# Substitutions in an antibody Fv against Cox17

The target is Cox17 from leotiomyceta, a copper chaperone for cytochrome c oxidase. Its sequence is: MSWLFGSSSDKAAPAPAEPQTKPAQTDKPKPCCVCKDEKTARDDCMLFSKSDDPAKECQSMIDQYKTCMAGFGFKV

The starting design is an antibody Fv with these chains: VH: QITLKESGPTLVKPTQTLTLTCTVSGFSLTLYYVHWIRQPPGKALEWLGVIYVLGDADYNAAFMSRLTITKDNSKNQVVLTMNNMDPVDTATYYCARKGGTGGELLYWGQGTLVTVSS VL: DIQMTQSPSSLSASVGDRVTITCKASQDIYNYLAWYQQKPGKAPKLLIYDATNLQTGVPDRFSGSGYGTDFTFTISSLQPEDIATYFCQQAYRLRMTFGQGTKLEIK

Predicted starting complex, target first:
């Protein structure tokens, strides 16, 4: 049932080659690949909101994603 | 009254860059996401991407190498830029916004036909 | 991405007929499915959201059913103004995907 609890980490095969279109190359994680839980929480709140003002209803999750991204040096 | 309206060139030559502007009214871009969708003549709708309230975006993987979506909240404008246009990119381009719960698109622009031809 | 497979691709029916279109999702989307009508030269018009709920102003001859992966759209008594293409769309993820469409004609 809980195959991930207490288990050692499993690594997938190496990722495909990165896109060529960006001029800057760094060793830090890419925006696509950090803060995923925070992004999912923001996106689900906004997607499923019944409010007249979804962004106000979801403000804490919007802020949580923004703060997480800032911690990795990404400005959103 | 919520409206979206696409504007931009209707004819683009191969290899050129397309820039389309979606002007919105009746809601704020700080409160709602906006999607871009296209439809080649006689074919299915294709989701291109979404611009989020923070100004970050996500794209369909098939287009992400040449597609950029940006916005200006104060001008009520969402901008689609697609590089390296090809005749197969000939389509009607729509901007749209969700209505109720879930991602159903209640509000659509009228669409703009972009023809890519020598 | 969640694939949406719609059938049939085209359909010809008489006025008054019951028309049924199906849509299958490649994974569970619960009830987050929308149906659209699109007439030539026009943007899609939302008919049904959350699989079964009629959008405001939509005639009650249109209906939807299903949950999970298998969904059905029905026109109980086809009218001449119902000539259009019909699409399903999963509304469960922001990376939305659409069915291929069903072109409906009156014979």
């Amino acid at each position: 049932m809980s195959w991930l609890f207490g288990s050692s980490s499993d690594k997938a095969a190496p990722a495909p080659a990165e896109p060529q279109t960006k001029p800057a190359q760094t060793d830090k994680p890419k925006p696509c690949c950090v803060c995923k839980d925070e992004k999912t929480a923001r996106d689900d709140c906004m997607l499923f909101s019944k409010s007249d003002d979804p962004a106000k209803e979801c403000q804490s999750m919007i802020d949580q994603y923004k703060t997480c991204m800032a911690g990795f040096g990404f400005k959103v | 009254q919520i409206t979206l309206k696409e504007s931009g060139p209707t004819l683009v030559k191969p290899t050129q860059t397309l820039t389309l502007t979606c002007t919105v009214s009746g809601f704020s871009l700080t409160l709602y996401y906006v999607h871009w969708i296209r439809q080649p003549p006689g074919k299915a709708l294709e989701w291109l991407g979404v611009i989020y309230v923070l100004g970050d975006a996500d794209y369909n993987a098939a287009f992400m190498s040449r597609l950029t979506i940006t916005k200006d909240n104060s001008k009520n404008q969402v901008v689609l830029t697609m590089n390296n246009m090809d005749p197969v990119d000939t389509a009607t381009y729509y901007c749209a916004r969700k209505g109720g719960t879930g991602g159903e698109l209640l509000y659509w622009g009228q669409g703009t036909l972009v023809t890519v031809s020598s | 991405d969640i694939q949406m497979t719609q059938s049939p691709s085209s359909l010809s029916a008489s006025v008054g007929d019951r028309v049924t279109i199906t849509c299958k999702a490649s994974q569970d989307i619960y009830n987050y499915l929308a149906w659209y009508q699109q007439k030539p030269g026009k943007a899609p018009k939302l008919l049904i959201y959350d699989a079964t709920n009629l959008q405001t102003g939509v005639p009650d001859r249109f209906s939807g059913s299903g949950y999970g992966t298998d969904f059905t759209f029905t026109i109980s008594s086809l009218q001449p103004e119902d000539i259009a293409t019909y699409f399903c769309q999963q509304a469960y993820r922001l990376r939305m995907t659409f069915g291929q469409g069903t072109k409906l004609e009156i014979k």

All structures and binding changes here come from a model's prediction for each variant, and none is measured. Residues are numbered sequentially along each chain. Antibody residues are marked VH or VL, and unmarked residues belong to the target.

The starting design sits across two helical stretches of the target and the loop between them. From CDR-H2, VH Asp56 and VH Asp58 form salt bridges with Arg42 and Lys39, respectively, although VH Asp58 also lies near the like-charged Asp43. VH Tyr52 rests against all three and hydrogen-bonds to Lys39. VH Val53 and VH Leu54 meet Ile62, with the leucine also reaching Lys66 and Val76. CDR-H1 spans Asp43, Met46 and the region around Pro54, while CDR-H3 meets Leu47 and Lys50. VL Tyr32 and VL Tyr92 lie against Phe48, and VL Leu94 against Asp43 and Leu47.

Each mutant is made from, and compared with, the working design, meaning the best design so far.

1. The first mutant changes VH tyrosine 33 to leucine in CDR-H1, and computed binding goes down. Tyrosine lies against Met46 and hydrogen-bonds to Asp43. Leucine keeps the methionine contact but has no hydroxyl to offer the carboxylate. VH Tyr52 picks up a bond to Asp43 while losing its packing against Lys39, which apparently does not compensate. The starting design remains the working design.

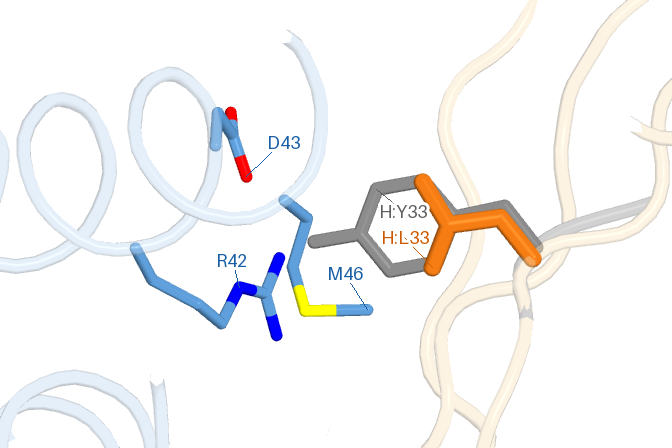
VH tyrosine 33 to leucine, with the old side chain gray, the new one orange, and target Arg42, Asp43 and Met46 blue. Each close-up shows one of several predicted models, with close polar atoms joined by dashes; only those that persist from model to model count as bonds in the text.

2. Changing VL leucine 94 to histidine in CDR-L3 has a positive predicted effect. Histidine keeps the contacts with Asp43 and Leu47, and its polar ring adds a hydrogen bond to the Asp43 backbone. Next door, VL Arg93 gains a salt bridge with Asp44, while VH Tyr52 loses hold of Lys39. Either new contact could contribute to the gain. The histidine is carried forward.

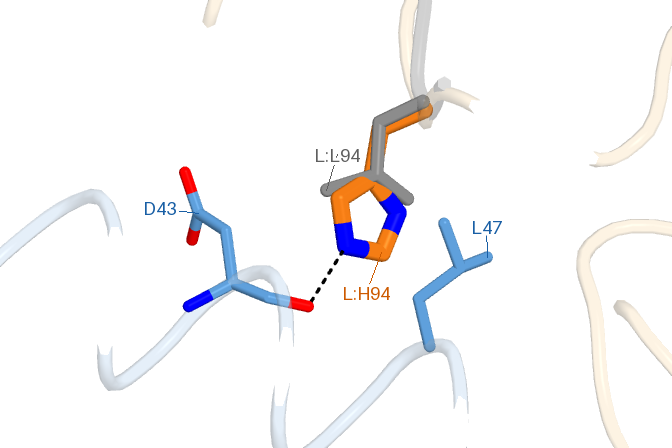
VL leucine 94 to histidine beside target Asp43 and Leu47, with the old binder laid onto the new pose.

3. This mutant pairs VH tyrosine 52 to serine in CDR-H2 with VH threonine 101 to serine in CDR-H3. Computed binding goes up sharply. VH Ser52 hydrogen-bonds to Arg42, where the bulky ring leaned on Arg42 and Asp43. VH Ser101 only grazes Lys50, giving up the threonine's contacts with Phe48 and the Ser49 backbone. Meanwhile, VH Tyr33 gains a hydrogen bond to Arg42 and VH Lys98 gains one to the Ser49 backbone, though VL His94 loses its backbone bond. Smaller side chains may let their neighbours settle, but the credit cannot be divided. Both serines join the working design.

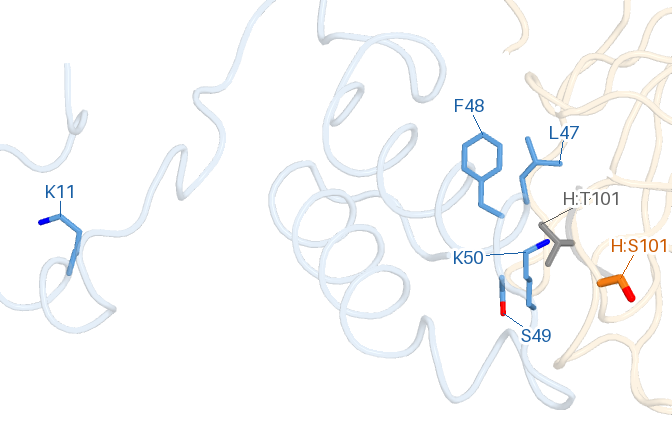
VH threonine 101 to serine, with target Leu47, Phe48, Ser49 and Lys50.

4. With VH serine 52 to lysine and, in CDR-H3, VH lysine 98 to arginine, computed binding goes down. VH Lys52 trades the bond to Arg42 for a salt bridge with Asp43, bringing its positive charge close to Lys39 and Arg42. VH Arg98 still bonds to the Ser49 backbone and replaces packing against Leu47 with a bond to its backbone. The pose also shifts, so charge repulsion is only one possible cause. Neither substitution is kept.

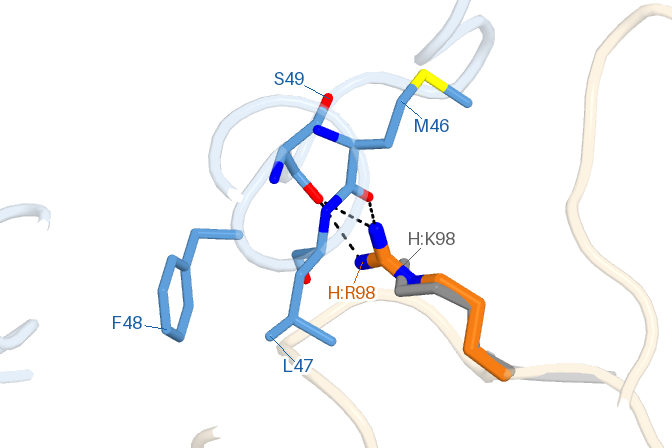
VH lysine 98 to arginine near target Met46 through Ser49, with the old binder laid onto the new pose.

5. Next comes VH leucine 31 to aspartate in CDR-H1, and the predicted effect is positive. Leucine rests against Ala55, whereas aspartate loses that contact and sits near the negatively charged Asp53. These contacts do not explain the gain, although a polar residue may simply suit this spot better. The aspartate enters the working design.

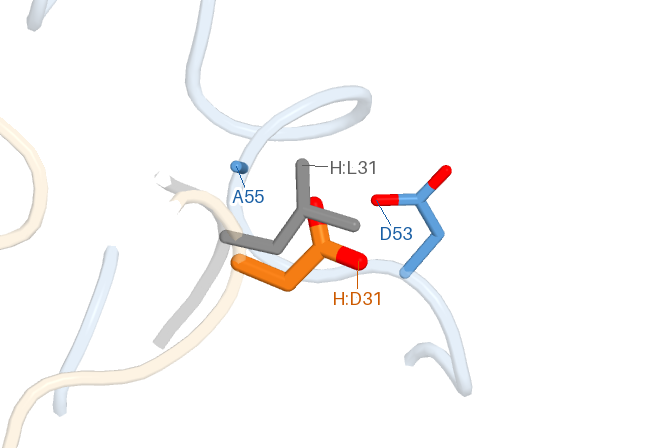
VH leucine 31 to aspartate, with target Asp53 and Ala55.

6. The substitution of VH glycine 103 to leucine in CDR-H3 sends computed binding down. In the working design, this glycine makes a backbone-to-backbone hydrogen bond with Leu47. Leucine finds no stable contact, the pose moves, and VL Tyr92 comes away from Phe48. The loop probably relies on glycine's small size or flexibility to approach the helix, and the glycine stays.

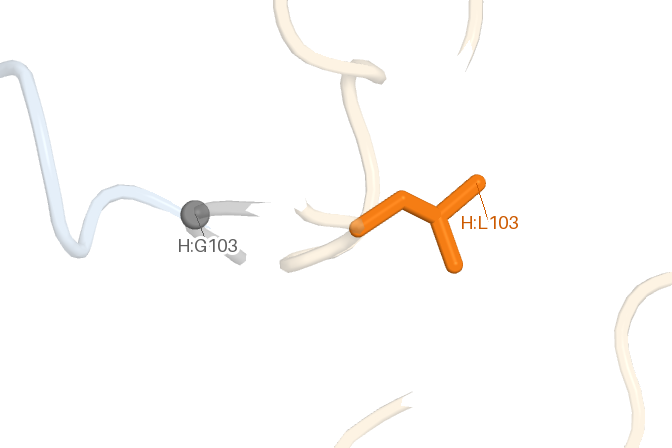
VH glycine 103 to leucine, with the old binder laid onto the new pose and no target residue near enough to draw.

7. For VL tyrosine 92 to isoleucine in CDR-L3, the predicted effect is neutral. The tyrosine's packing against Phe48 gives way to glancing contact with Leu47 and Phe48, and VH Gly103 loses its backbone bond. Neither interaction therefore seems essential, which suggests that bulk or loop shape matters more in mutant 6 than the bond itself. The working design is unchanged.

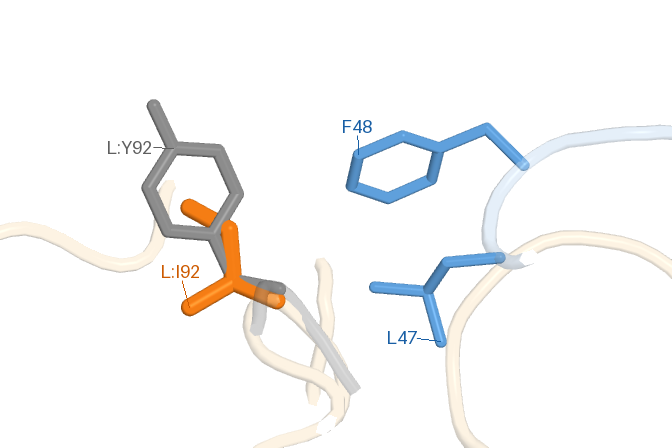
VL tyrosine 92 to isoleucine, with target Leu47 and Phe48.

8. Combining VH aspartate 31 to serine with VH serine 52 to lysine leaves computed binding about level. VH Ser31 replaces the like-charge pairing with a hydrogen bond to Asp53 and adds a backbone bond to Ala55. VH Lys52 again bridges to Asp43 while close to Lys39 and Arg42. VL His94 regains its backbone bond as VH Gly103 loses its own. Gains and costs may cancel, or both may be small. Neither substitution is adopted.

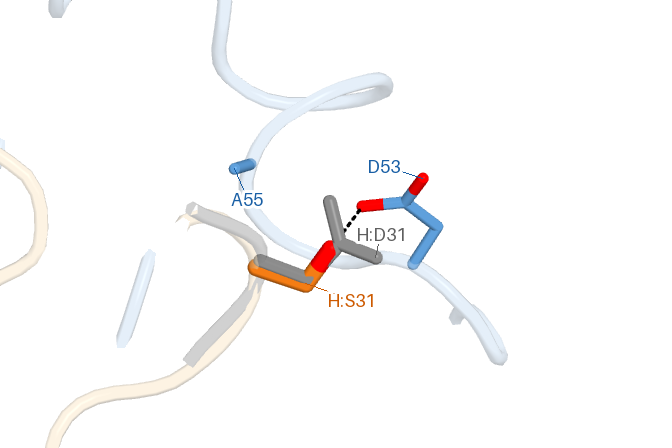
VH aspartate 31 to serine, with target Asp53 and Ala55.

9. Here VH aspartate 56 to asparagine in CDR-H2 accompanies VL tyrosine 32 to arginine in CDR-L1. The predicted effect is strongly negative. The original residues supply a salt bridge to Arg42 and an aromatic partner for Phe48. Asparagine removes the charge from the first contact, and arginine brings a charge to the second. Either could be costly, but the model cannot place this mutant reliably, so its contacts are unknown. Both are dropped.

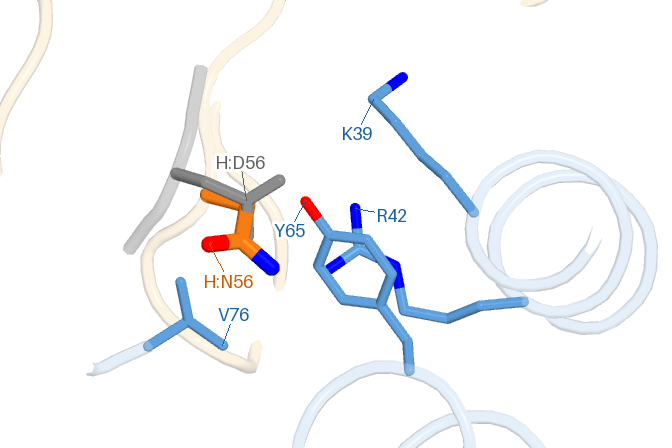
VH aspartate 56 to asparagine, laid onto the earlier pose, with target Lys39, Arg42, Tyr65 and Val76.

10. Changing VL alanine 91 to methionine in CDR-L3 makes little difference to computed binding. Both side chains only brush Leu47 and Phe48, so the extra length apparently finds nothing useful to fill. The working design keeps alanine.

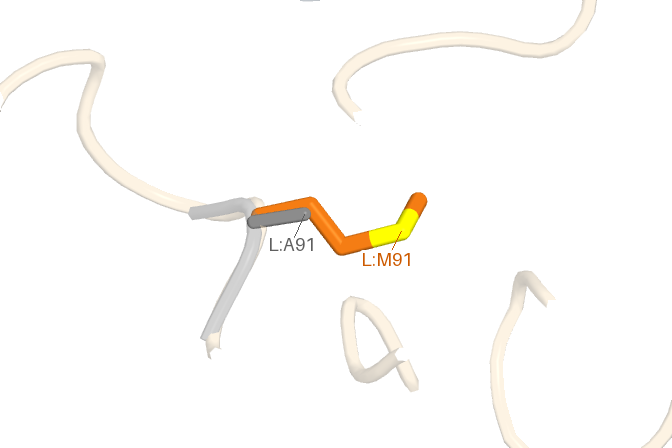
VL alanine 91 to methionine, with no target residue near enough to draw.

11. When VH tyrosine 33 to tryptophan is made together with VH serine 101 to glutamine, computed binding goes down. Tryptophan lies against Asp43 and Met46 but loses the tyrosine's hydrogen bonds to Arg42 and Asp43. VH Gln101 gains a backbone hydrogen bond with Lys50, which serine only skims. The pairing prevents firm attribution, but alongside mutant 1 it suggests that the tyrosine hydroxyl matters. Neither is retained.

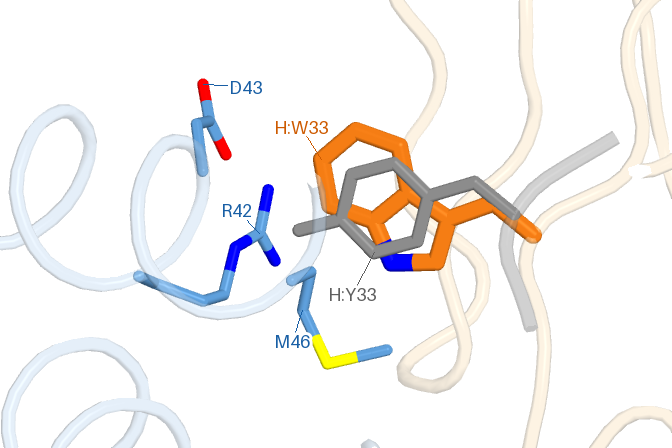
VH tyrosine 33 to tryptophan, with target Arg42, Asp43 and Met46.

12. Two CDR-H2 substitutions, VH leucine 54 to glutamine and VH aspartate 58 to glutamine, take computed binding steeply down. In the working design, the leucine nestles among Ile62, Tyr65, Lys66 and Val76, and the aspartate pairs with Lys39. A neutral, polar amide is plausibly a poor replacement for either hydrophobic packing or a salt bridge. With no dependable pose for the mutant, the cause remains open, and both are set aside.

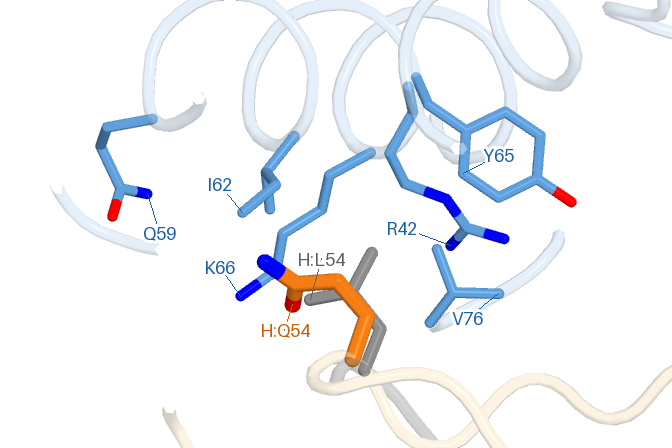
VH leucine 54 to glutamine, laid onto the earlier pose, with target residues including Ile62, Tyr65, Lys66 and Val76.

13. This mutant carries VH serine 52 to asparagine and, in CDR-H3, VH glycine 102 to tyrosine. The predicted effect is large and negative. The serine bonds to Arg42, and the glycine lightly touches Leu47, Ser49 and Lys50, but the mutant's placement is too uncertain to show what replaces these contacts. A large ring may not fit where the glycine sits, though the asparagine could also be responsible. The working design stands.

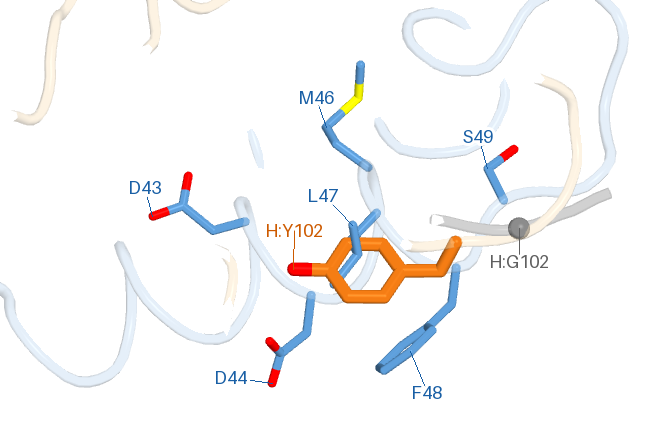
VH glycine 102 to tyrosine, laid onto the earlier pose, with target Asp43, Asp44 and Met46 through Ser49.

14. Made alone, VH lysine 98 to arginine leaves computed binding essentially unchanged. Arginine preserves the bond to the Ser49 backbone and exchanges packing against Leu47 for a bond to the Met46 backbone. Either long, basic side chain seems to serve, which points to VH Lys52, or the combination, as the trouble in mutant 4. Lysine stays.

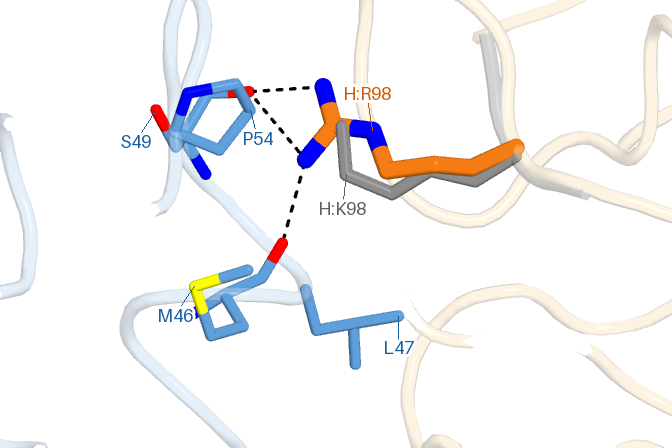
VH lysine 98 to arginine near target Met46, Leu47, Ser49 and Pro54, with the old binder laid onto the new pose.

15. Returning VL histidine 94 to leucine has a neutral predicted effect. Histidine touches Asp43 and Leu47, and leucine only Asp43. The histidine's backbone bond from mutant 2 is already absent from the working design, which may be why the reversal costs so little: a substitution's value can depend on the residues around it. Histidine is retained.

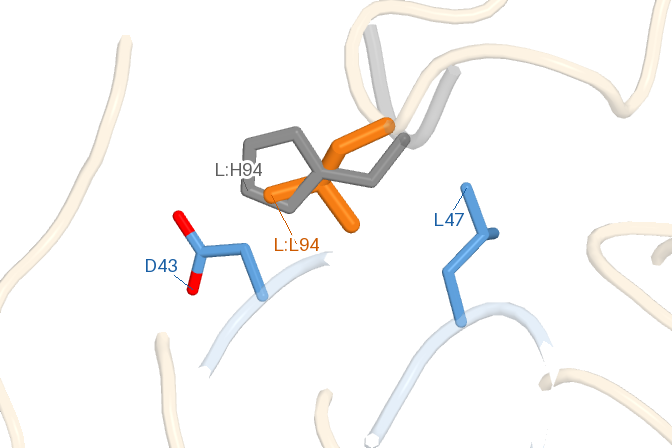
VL histidine 94 to leucine beside target Asp43 and Leu47, with the old binder laid onto the new pose.

16. With VH tyrosine 32 to isoleucine in CDR-H1 and VL alanine 91 to valine, computed binding holds roughly steady. Isoleucine meets Pro54 as tyrosine does, and valine, like alanine, hardly reaches Leu47 and Phe48. VH Asp31 gains a backbone bond with Ala55 to no evident benefit. Neither substitution is carried forward.

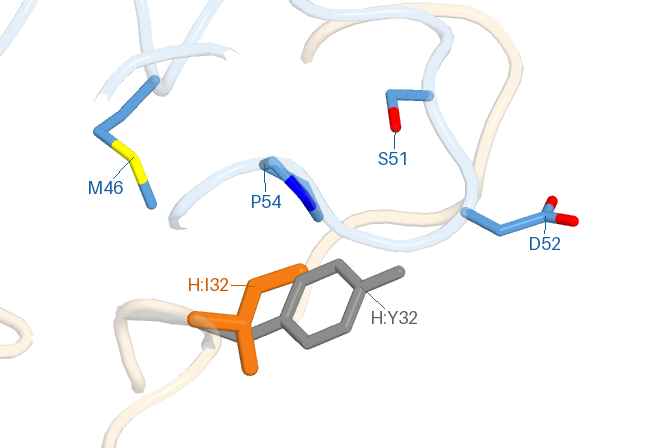
VH tyrosine 32 to isoleucine, with target Met46, Ser51, Asp52 and Pro54.

17. Pairing VH aspartate 31 to serine with VH tyrosine 32 to asparagine has no clear predicted effect. VH Ser31 again bonds to Asp53 and the Ala55 backbone, and VH Asn32 maintains the Pro54 contact. VH Lys98 and VH Ser101 gain bonds to the target backbone, while VH Gly103 loses one. Extra hydrogen bonds need not help, perhaps because exposed groups give up bonds to water to make them. The working design stays as it is.

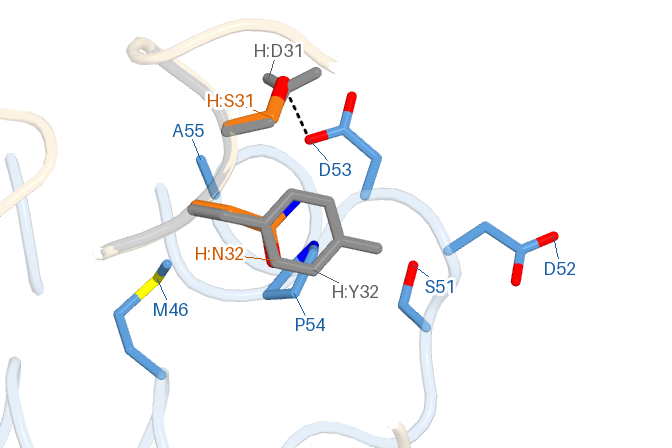
VH aspartate 31 to serine and VH tyrosine 32 to asparagine, with target Met46 and Ser51 through Ala55.

The best design overall is mutant 5, which carries VH Asp31, VH Ser52, VH Ser101 and VL His94. Its computed binding is far above that of the starting design, and its interface is predicted with confidence. Its sequence is: VH: QITLKESGPTLVKPTQTLTLTCTVSGFSLTDYYVHWIRQPPGKALEWLGVISVLGDADYNAAFMSRLTITKDNSKNQVVLTMNNMDPVDTATYYCARKGGSGGELLYWGQGTLVTVSS VL: DIQMTQSPSSLSASVGDRVTITCKASQDIYNYLAWYQQKPGKAPKLLIYDATNLQTGVPDRFSGSGYGTDFTFTISSLQPEDIATYFCQQAYRHRMTFGQGTKLEIK

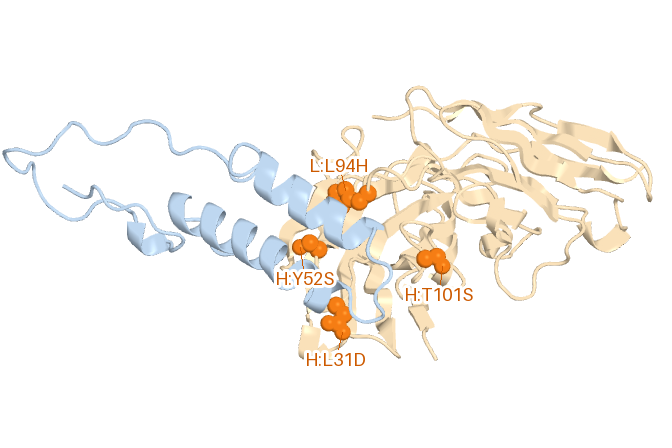
The whole final complex, with the target pale blue, the binder pale orange, and side chains that differ from the start as orange spheres.

Against this target, the predictions favor a binder that complements the charged helical face formed by Lys39, Arg42 and Asp43. Tyrosine at VH 33 suits it, offering both hydrogen bonds and packing against Met46. Serines at VH 52 and VH 101 give the largest predicted gain, though only the pair is tested. The predictions also favor keeping acidic residues at VH 56 and VH 58, a hydrophobic residue at VH 54 for the patch around Ile62, and an aromatic residue at VL 32 for Phe48. The evidence for those four likewise comes from double mutants.

Near Leu47 and Ser49, the favored CDR-H3 has lysine or arginine at VH 98 and glycine at VH 103, and probably at VH 102 too. At VH 31, aspartate is preferred to leucine, and serine appears comparable to aspartate. VH 32, VL 91, VL 92 and, in the final setting, VL 94 tolerate the alternatives tried. The changes to avoid, by these predictions, are those that add bulk at the CDR-H3 glycines or remove the VH 33 hydroxyl, and probably those that neutralize the CDR-H2 acids or put polar or charged side chains at VH 54 and VL 32.